# Minibinder variants against a ChrR-like cupin

The target is a ChrR-like cupin domain-containing protein from Pseudomonadota.

Target sequence: MYTKTFHSNSIEWQPSGIDGVTFKTLDGDMTTGKSVVVYHFDAGSVVPAHSHTHSDELGYVLDGDFIEGGVAYHAGSVFAAPAGTVHGEHRTNTGCTVMFVLSDTLDFVTA

Starting binder: DPILFFLFMLFGQFRAKAHREIKEHAKTKKEKRRVVRKYLRLALKKIRAFVKRNGADPKDYLPYMARKAKKEFAKLIDEN

This is the structural model for those sequences.
């Protein structure tokens, strides 16, 4: 028996503290361990370059465009990086929704 | 300021945890204040660690972040 089942729309979007960026947690807790989170970035949003020292990261673009390293990733795109990988600045022109699967607590080291 | 940007992202996670616990478990203002104090303390501890991990002095960030976090968490006490 599954331990939980729900439609992702039943989870309310929460403010991130950054204008134009909201998120919701589908599973786990990124402050304590592994998690699955969904972020929405409004059109024109920019996230600074950074790395994660503890968490491997898989991203799955659910909608829109996620632009990093000069490459646009559209709905259906998947990208993965091990802990310690430096991510360039990422942007979106149209707005995007991305699911992130995180193997450990999410920390940030600014580039 | 990239440090400040990611501090707000981290803060948002703790605010969301407080919001869910209040919605599910807190009926009175006293109970809501207790949840807010709990998650505010946890958020500020994590913010301090983040600033140090990124090679910065907490004195440059913590007063501002504490003020901002207190304001934002307090809003959860009065929400429907």
């Amino acid at each position: 028996m599954y331990t939980k089942t729900f439609h992702s729309n039943s989870i309310e979007w929460q403010p991130s503290g950054i204008d134009g960026v909201t998120f919701k947690t589908l599973d786990g807790d990124m402050t304590t361990g592994k998690s699955v989170v969904v972020y929405h970035f409004d059109a024109g949003s920019v996230v600074p370059a950074h790395s994660h020292t503890h968490s491997d990261e898989l991203g799955y673009v659910l909608d829109g465009d996620f632009i990093e390293g000069g490459v646009a990733y559209h709905a259906g795109s998947v990208f993965a990086a091990p802990a310690g990988t430096v991510h360039g600045e990422h942007r979106t022109n149209t707005g995007c929704t991305v699911m992130f699967v995180l193997s450990d607590t999410l920390d940030f080291v600014t580039a | 300021d990239p440090i400040l940007f990611f501090l707000f992202m981290l803060f948002g996670q703790f605010r969301a945890k407080a919001h869910r616990e209040i919605k599910e478990h807190a009926k009175t203002k006293k109970e809501k204040r207790r949840v807010v104090r709990k998650y505010l303390r946890l958020a500020l501890k994590k913010i301090r660690a983040f600033v140090k991990r990124n090679g910065a002095d907490p004195k440059d960030y913590l007063p501002y972040m504490a003020r901002k976090a207190k304001k934002e968490f307090a809003k959860l006490i009065d929400e429907n």

All structures and binding effects here are computed; none has been measured.

## Helix 1 along the target's loops

The first step combines G12A, Q13F and M65F. Once these are in the sequence, predicted affinity is far lower than for the starting design, our template. There, G12 grazes target P15, S16 and F23, Q13 rests on target M30, and M65 has no steady partner. The variant cannot be placed reliably, so its contacts offer no explanation.

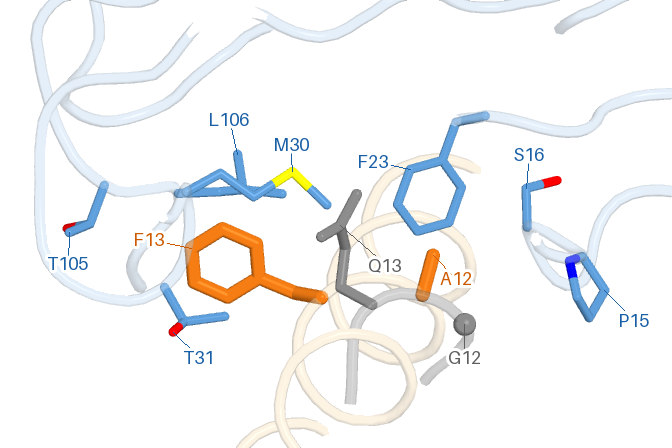
Q13F and G12A near target S16, F23 and M30, with old side chains gray, new ones orange and target residues blue. Throughout, dashed lines are the polar contacts of just the one model drawn; the discussion ignores those that don't recur across predictions.

Our model suggests that F5D, F8I and A16G together severely hinder recognition. F5 covers target I18, V47 and P48, whereas aspartate keeps only I18. Glycine gives up target F23, while I8 retains the old partners. Putting a charge on a nonpolar patch is a plausible cause, though it is not isolated.

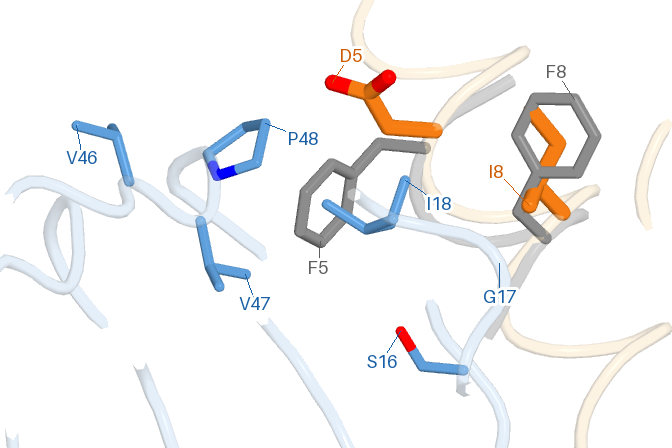
F5D and F8I beside target G17, I18, V47 and P48.

The P2F, M9S variant looks like a far worse binder than the template in the prediction. P2 normally meets target P48 and T110, and M9 reaches target I18 and Y39. No dependable pose emerges; serine may be too small and polar, but either replacement could be responsible.

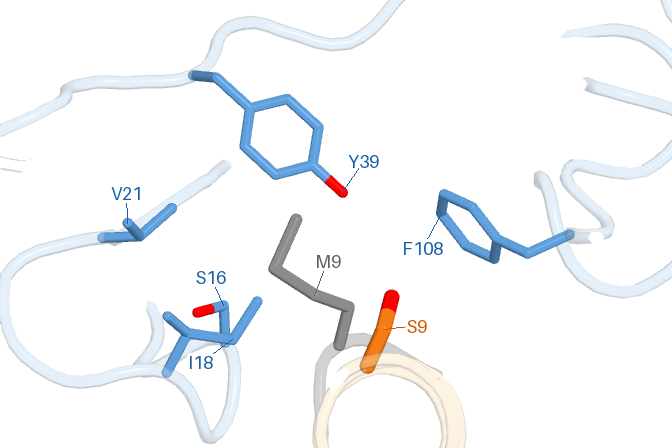
M9S among target I18, Y39 and F108.

For Q13D with F14T, the model expects binding to fall sharply. The original side chains lie against target M30 and T31, respectively. Shortening both could weaken the hold on that loop, but the variant's position is too uncertain to tell.

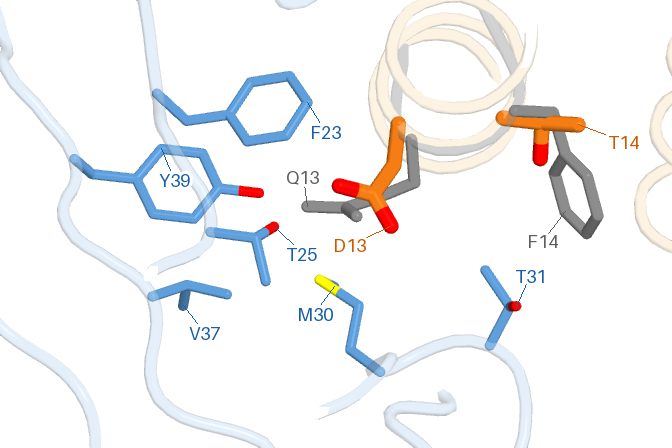
Q13D and F14T near target M30 and T31, with the variant laid onto the earlier design's pose.

Predicted binding under I3L, F8T and M9V is roughly preserved, and the template stays. Position 3 remains marginal, and threonine keeps the contacts with target G17 and I18, suggesting that position 8 needs no ring. Valine only brushes target I18 and Y39, a loss perhaps offset by a new hydrogen bond from binder Q13 to that tyrosine.

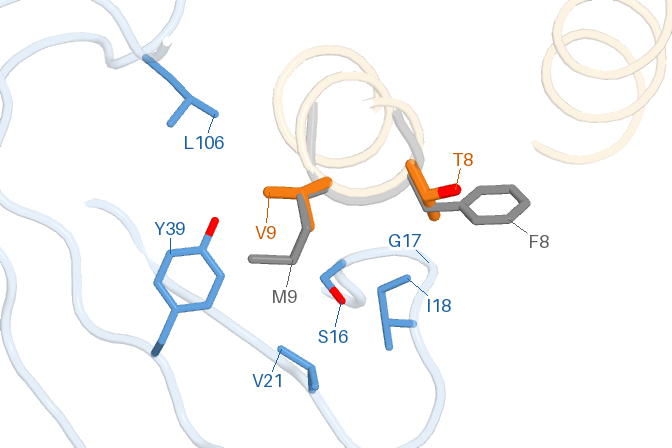
M9V and F8T beside target G17, I18 and Y39.

With F6A and F8R in the sequence, affinity is expected to be lower. F6 spans target V47, P48, H50 and F108, of which alanine reaches only F108. Arginine still meets target G17 and I18, so removing the ring at position 6 is the likelier cost.

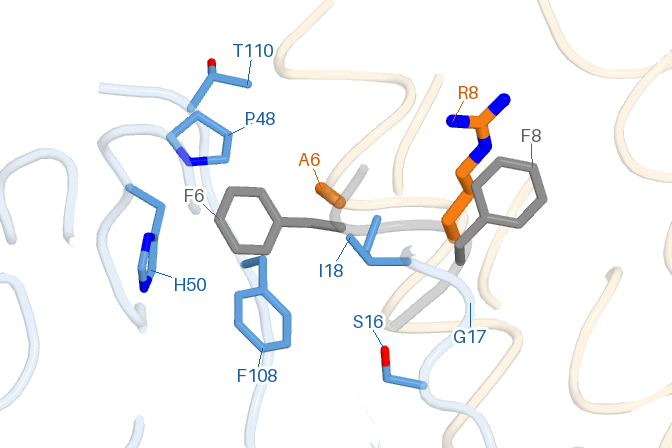
F6A and F8R with target I18, P48, H50 and F108.

The model suggests that K17A enhances recognition, and this variant becomes the template. Lysine's salt bridge to target D29 and hydrogen bond to target T31 both go. Meanwhile, binder R20 gains a hydrogen bond to the target G28 backbone, and binder I3 and L10 meet target T110 and F108, respectively. The smaller residue may let the helix settle better, outweighing those polar bonds.

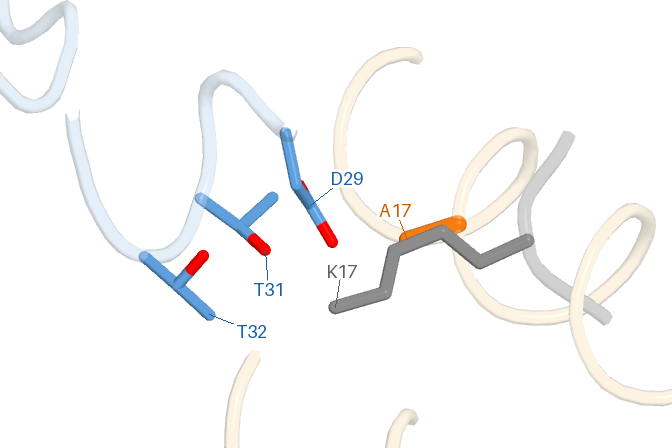
K17A opposite target D29 and T31.

As modelled, the Q13F, K52I variant looks like a worse binder than the template. Phenylalanine contacts target F23, M30, L106 and F108, but forfeits glutamine's hydrogen bond to the target L106 backbone, and binder I3 leaves target T110. Position 52 has no steady contact either way, so I suspect the ring, despite its broader packing.

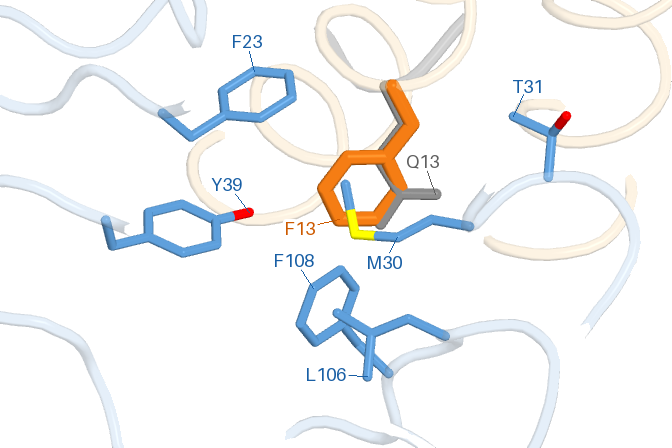
Q13F among target F23, M30, L106 and F108.

## The target's C-terminal segment and the flanks of helix 1

For I3Y with F8K, the model expects binding to rise, and both are carried forward. Position 3 still lies against target T110, and position 8 against target G17 and I18, so the contacts do not explain the gain. Lysine might suit an interface edge, packing with its stem while its charge stays in water.

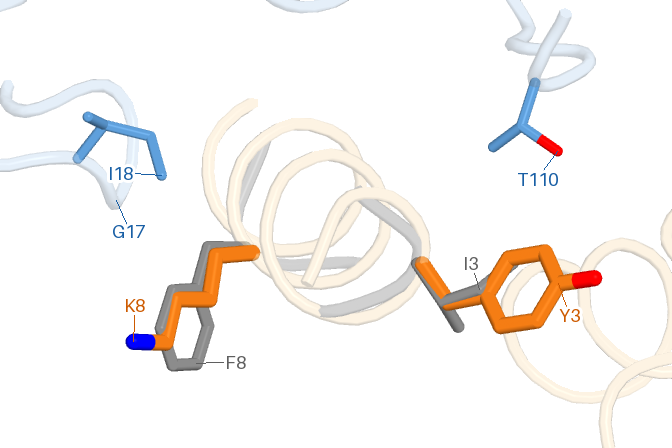
F8K and I3Y beside target G17, I18 and T110.

Computed binding under R53L is essentially preserved, and arginine stays. Leucine keeps the contact with target V109 but loses both packing and a hydrogen bond with target T53, which apparently contribute little on balance.

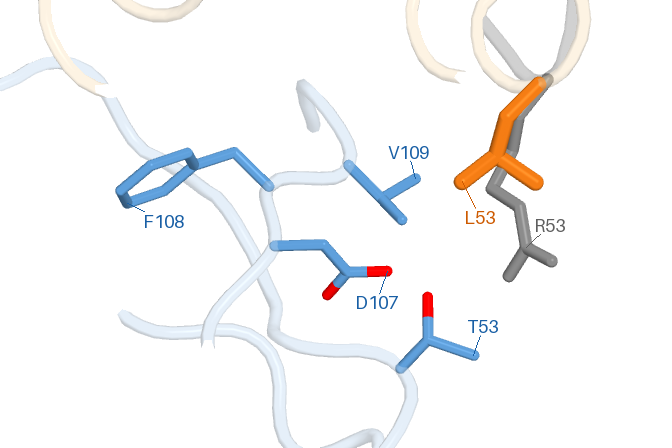
R53L near target T53, D107 and V109.

Once Y3I, F11A and F50N are in place, predicted affinity is higher, giving a new template. Where F50 leaned on target F108, asparagine hydrogen-bonds to that residue's backbone. The restored I3 only skims target T110, and position 11 has no steady partner before or after. Binder P2 also gains target T110, and binder H19 bonds to target Q14. Satisfying a loop's backbone is an attractive explanation, but the replacements share the credit.

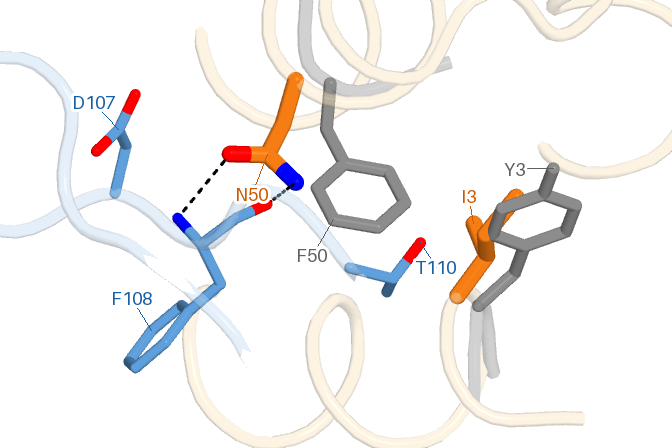
F50N and Y3I beside target F108 and T110.

Our model suggests that I3V, G12I and N54S greatly hinder recognition. N54 hydrogen-bonds to the backbone of target F108 and T110, while serine hardly reaches this segment. V3 sits against target T110 and I12 against target P15, S16 and G17, yet binder Q13 and H19 lose their hydrogen bonds. Bulk at position 12 may displace the helix.

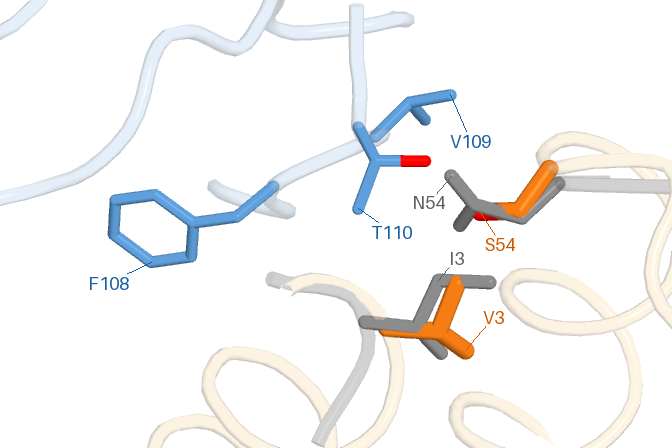
N54S and I3V along target F108, V109 and T110.

The F14S variant looks neither better nor worse than the template in predicted binding, and is not kept. The ring rests on target T31, which serine scarcely meets, so that contact seems dispensable. This points toward Q13D in the earlier Q13D, F14T pair, although both template and replacement differ.

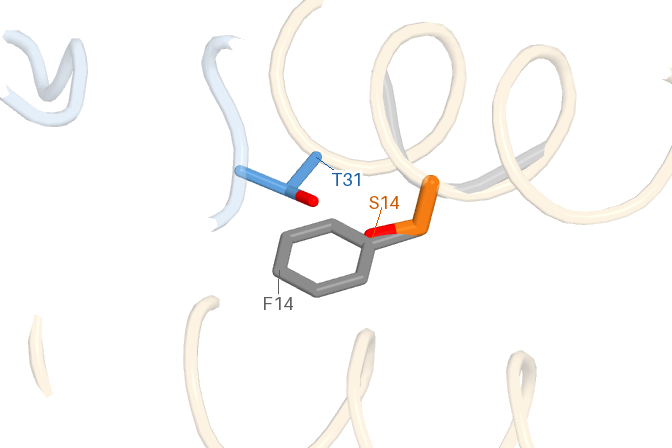
F14S next to target T31.

For A16Y, N50F and N54Q, the model expects binding to fall. Tyrosine keeps target Q14 and F23 and adds target K24 and T25, bonding to the latter's backbone. However, positions 50 and 54 both lose their hydrogen bonds to the target F108 backbone, although Q54 still bonds to target T110. Those losses may outweigh the added surface.

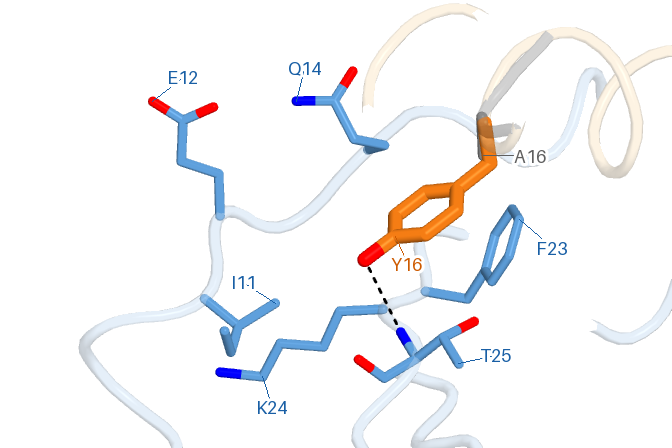
A16Y among target Q14, F23, K24 and T25.

## The hydrophobic patch and its polar border

Binding under F6K, A16L and N50D is predicted to be severely impaired. These replacements remove the broadly engaged F6 ring, enlarge the residue facing target Q14 and F23, and put an acid near target D107. Each could hurt, but without a trustworthy pose the cause stays open.

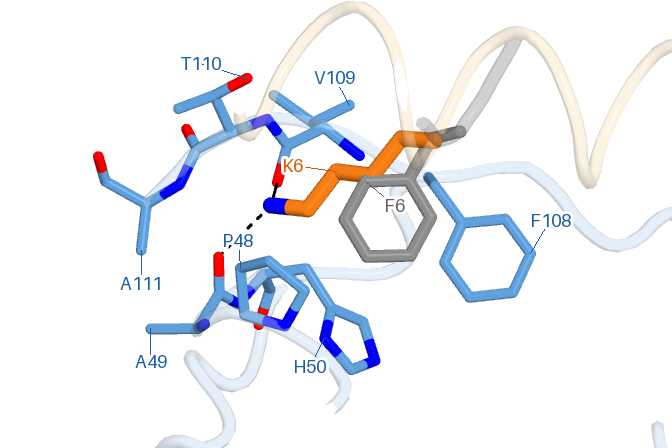
F6K near target P48, H50 and F108.

Once F5I is in the sequence, computed affinity is about unchanged, and the template keeps F5. Isoleucine retains target I18 and P48 but lets go of target V47, and binder P2, F6 and M9 shed some contact too. Nonpolar character may matter more here than aromaticity.

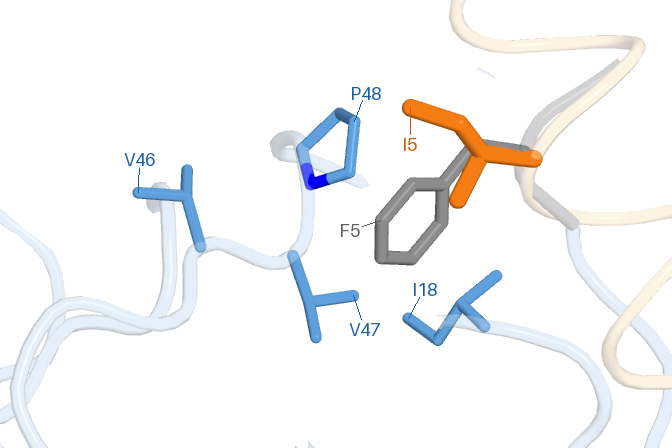
F5I beside target I18, V47 and P48.

The model suggests that F6Y with M9L hinders recognition. Tyrosine keeps the ring's partners and adds hydrogen bonds to target H50 and the target P48 backbone, while leucine trades target Y39 for S16. Stripping water from the hydroxyl may cost more than those bonds return, or leucine may fit less well than flexible methionine; this step cannot separate the two.

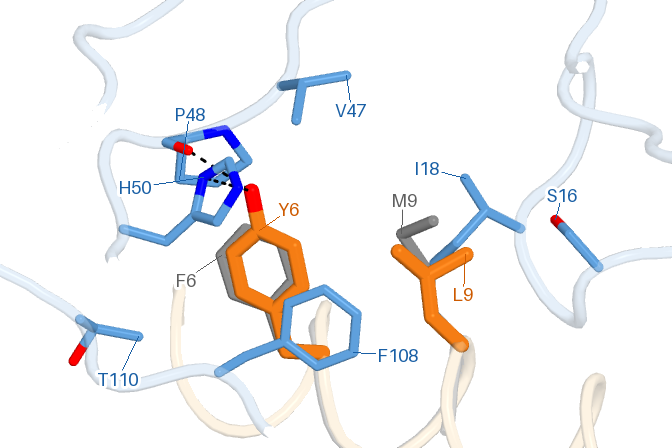
F6Y and M9L among target S16, I18, P48, H50 and F108.

The modelled K8T, N50K variant looks like a weaker binder than the template. Threonine keeps target G17 and I18, and K50 retains the backbone bond to target F108 while adding a salt bridge to target D107. But binder M9 loses its contact with that phenylalanine, and binder N54 its bond to the same residue, so the longer lysine may unsettle its neighbours.

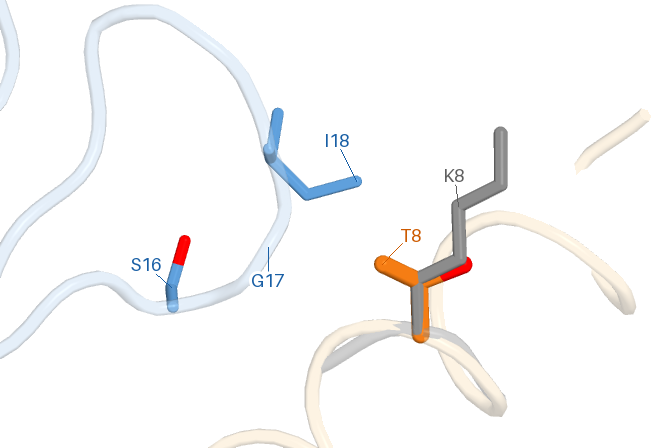
K8T beside target S16, G17 and I18.

For Q13E with R53L, the model expects binding to hold, and neither is adopted. Glutamate stays on target M30 but loses the backbone bond to target L106, while leucine touches target D107 without arginine's salt bridge. Binder K46 now bonds to the target L106 backbone, which may compensate.

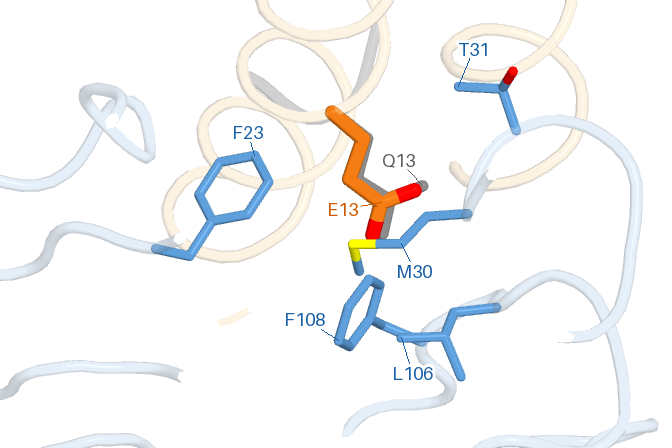
Q13E near target M30, L106 and F108.

## The interface as a whole

The best design overall carries F8K, F11A, K17A and F50N. It is predicted to bind far better than the start, with a confidently modelled interface.

Final binder: DPILFFLKMLAGQFRAAAHREIKEHAKTKKEKRRVVRKYLRLALKKIRANVKRNGADPKDYLPYMARKAKKEFAKLIDEN

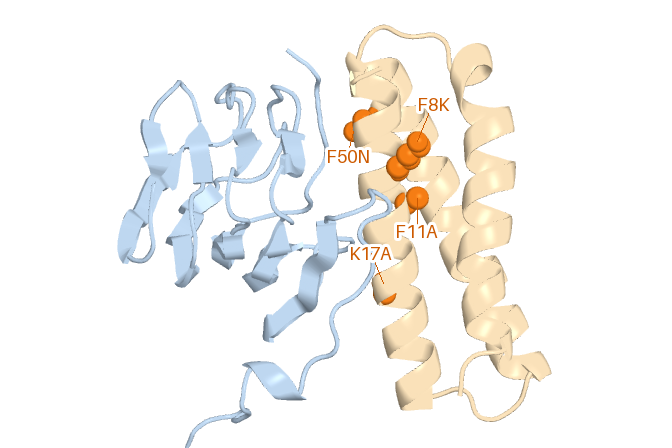
The final complex, with the target pale blue, the binder pale orange and side chains that differ from the start as orange spheres.

The predictions favor a nonpolar face on helix 1, with binder positions 5, 6 and 9 covering target I18, Y39, V47, P48, H50 and F108. Phenylalanine is the best-supported choice at 6, though it is never replaced alone. Position 5 accepts phenylalanine or isoleucine, and 9 suits methionine, with valine tolerated in one combination.

Beside that patch, they favor neutral amides that hydrogen-bond to the target's backbone: binder N50 and N54 at target F108 and T110, and binder Q13 at target L106, although glutamate at 13 is tolerated alongside R53L. Alanine is preferred to lysine at 17, and the best design keeps 12 and 16 small and has lysine at 8. Positions 14 and 53 appear more forgiving.

The replacements to avoid, with the caution that they come from combined steps, are charges at 5 or 6, bulk at 12, phenylalanine or aspartate at 13, and anything that breaks the backbone bonds from 54. On this surface, an extra salt bridge or a wider contact does not by itself bring stronger predicted binding.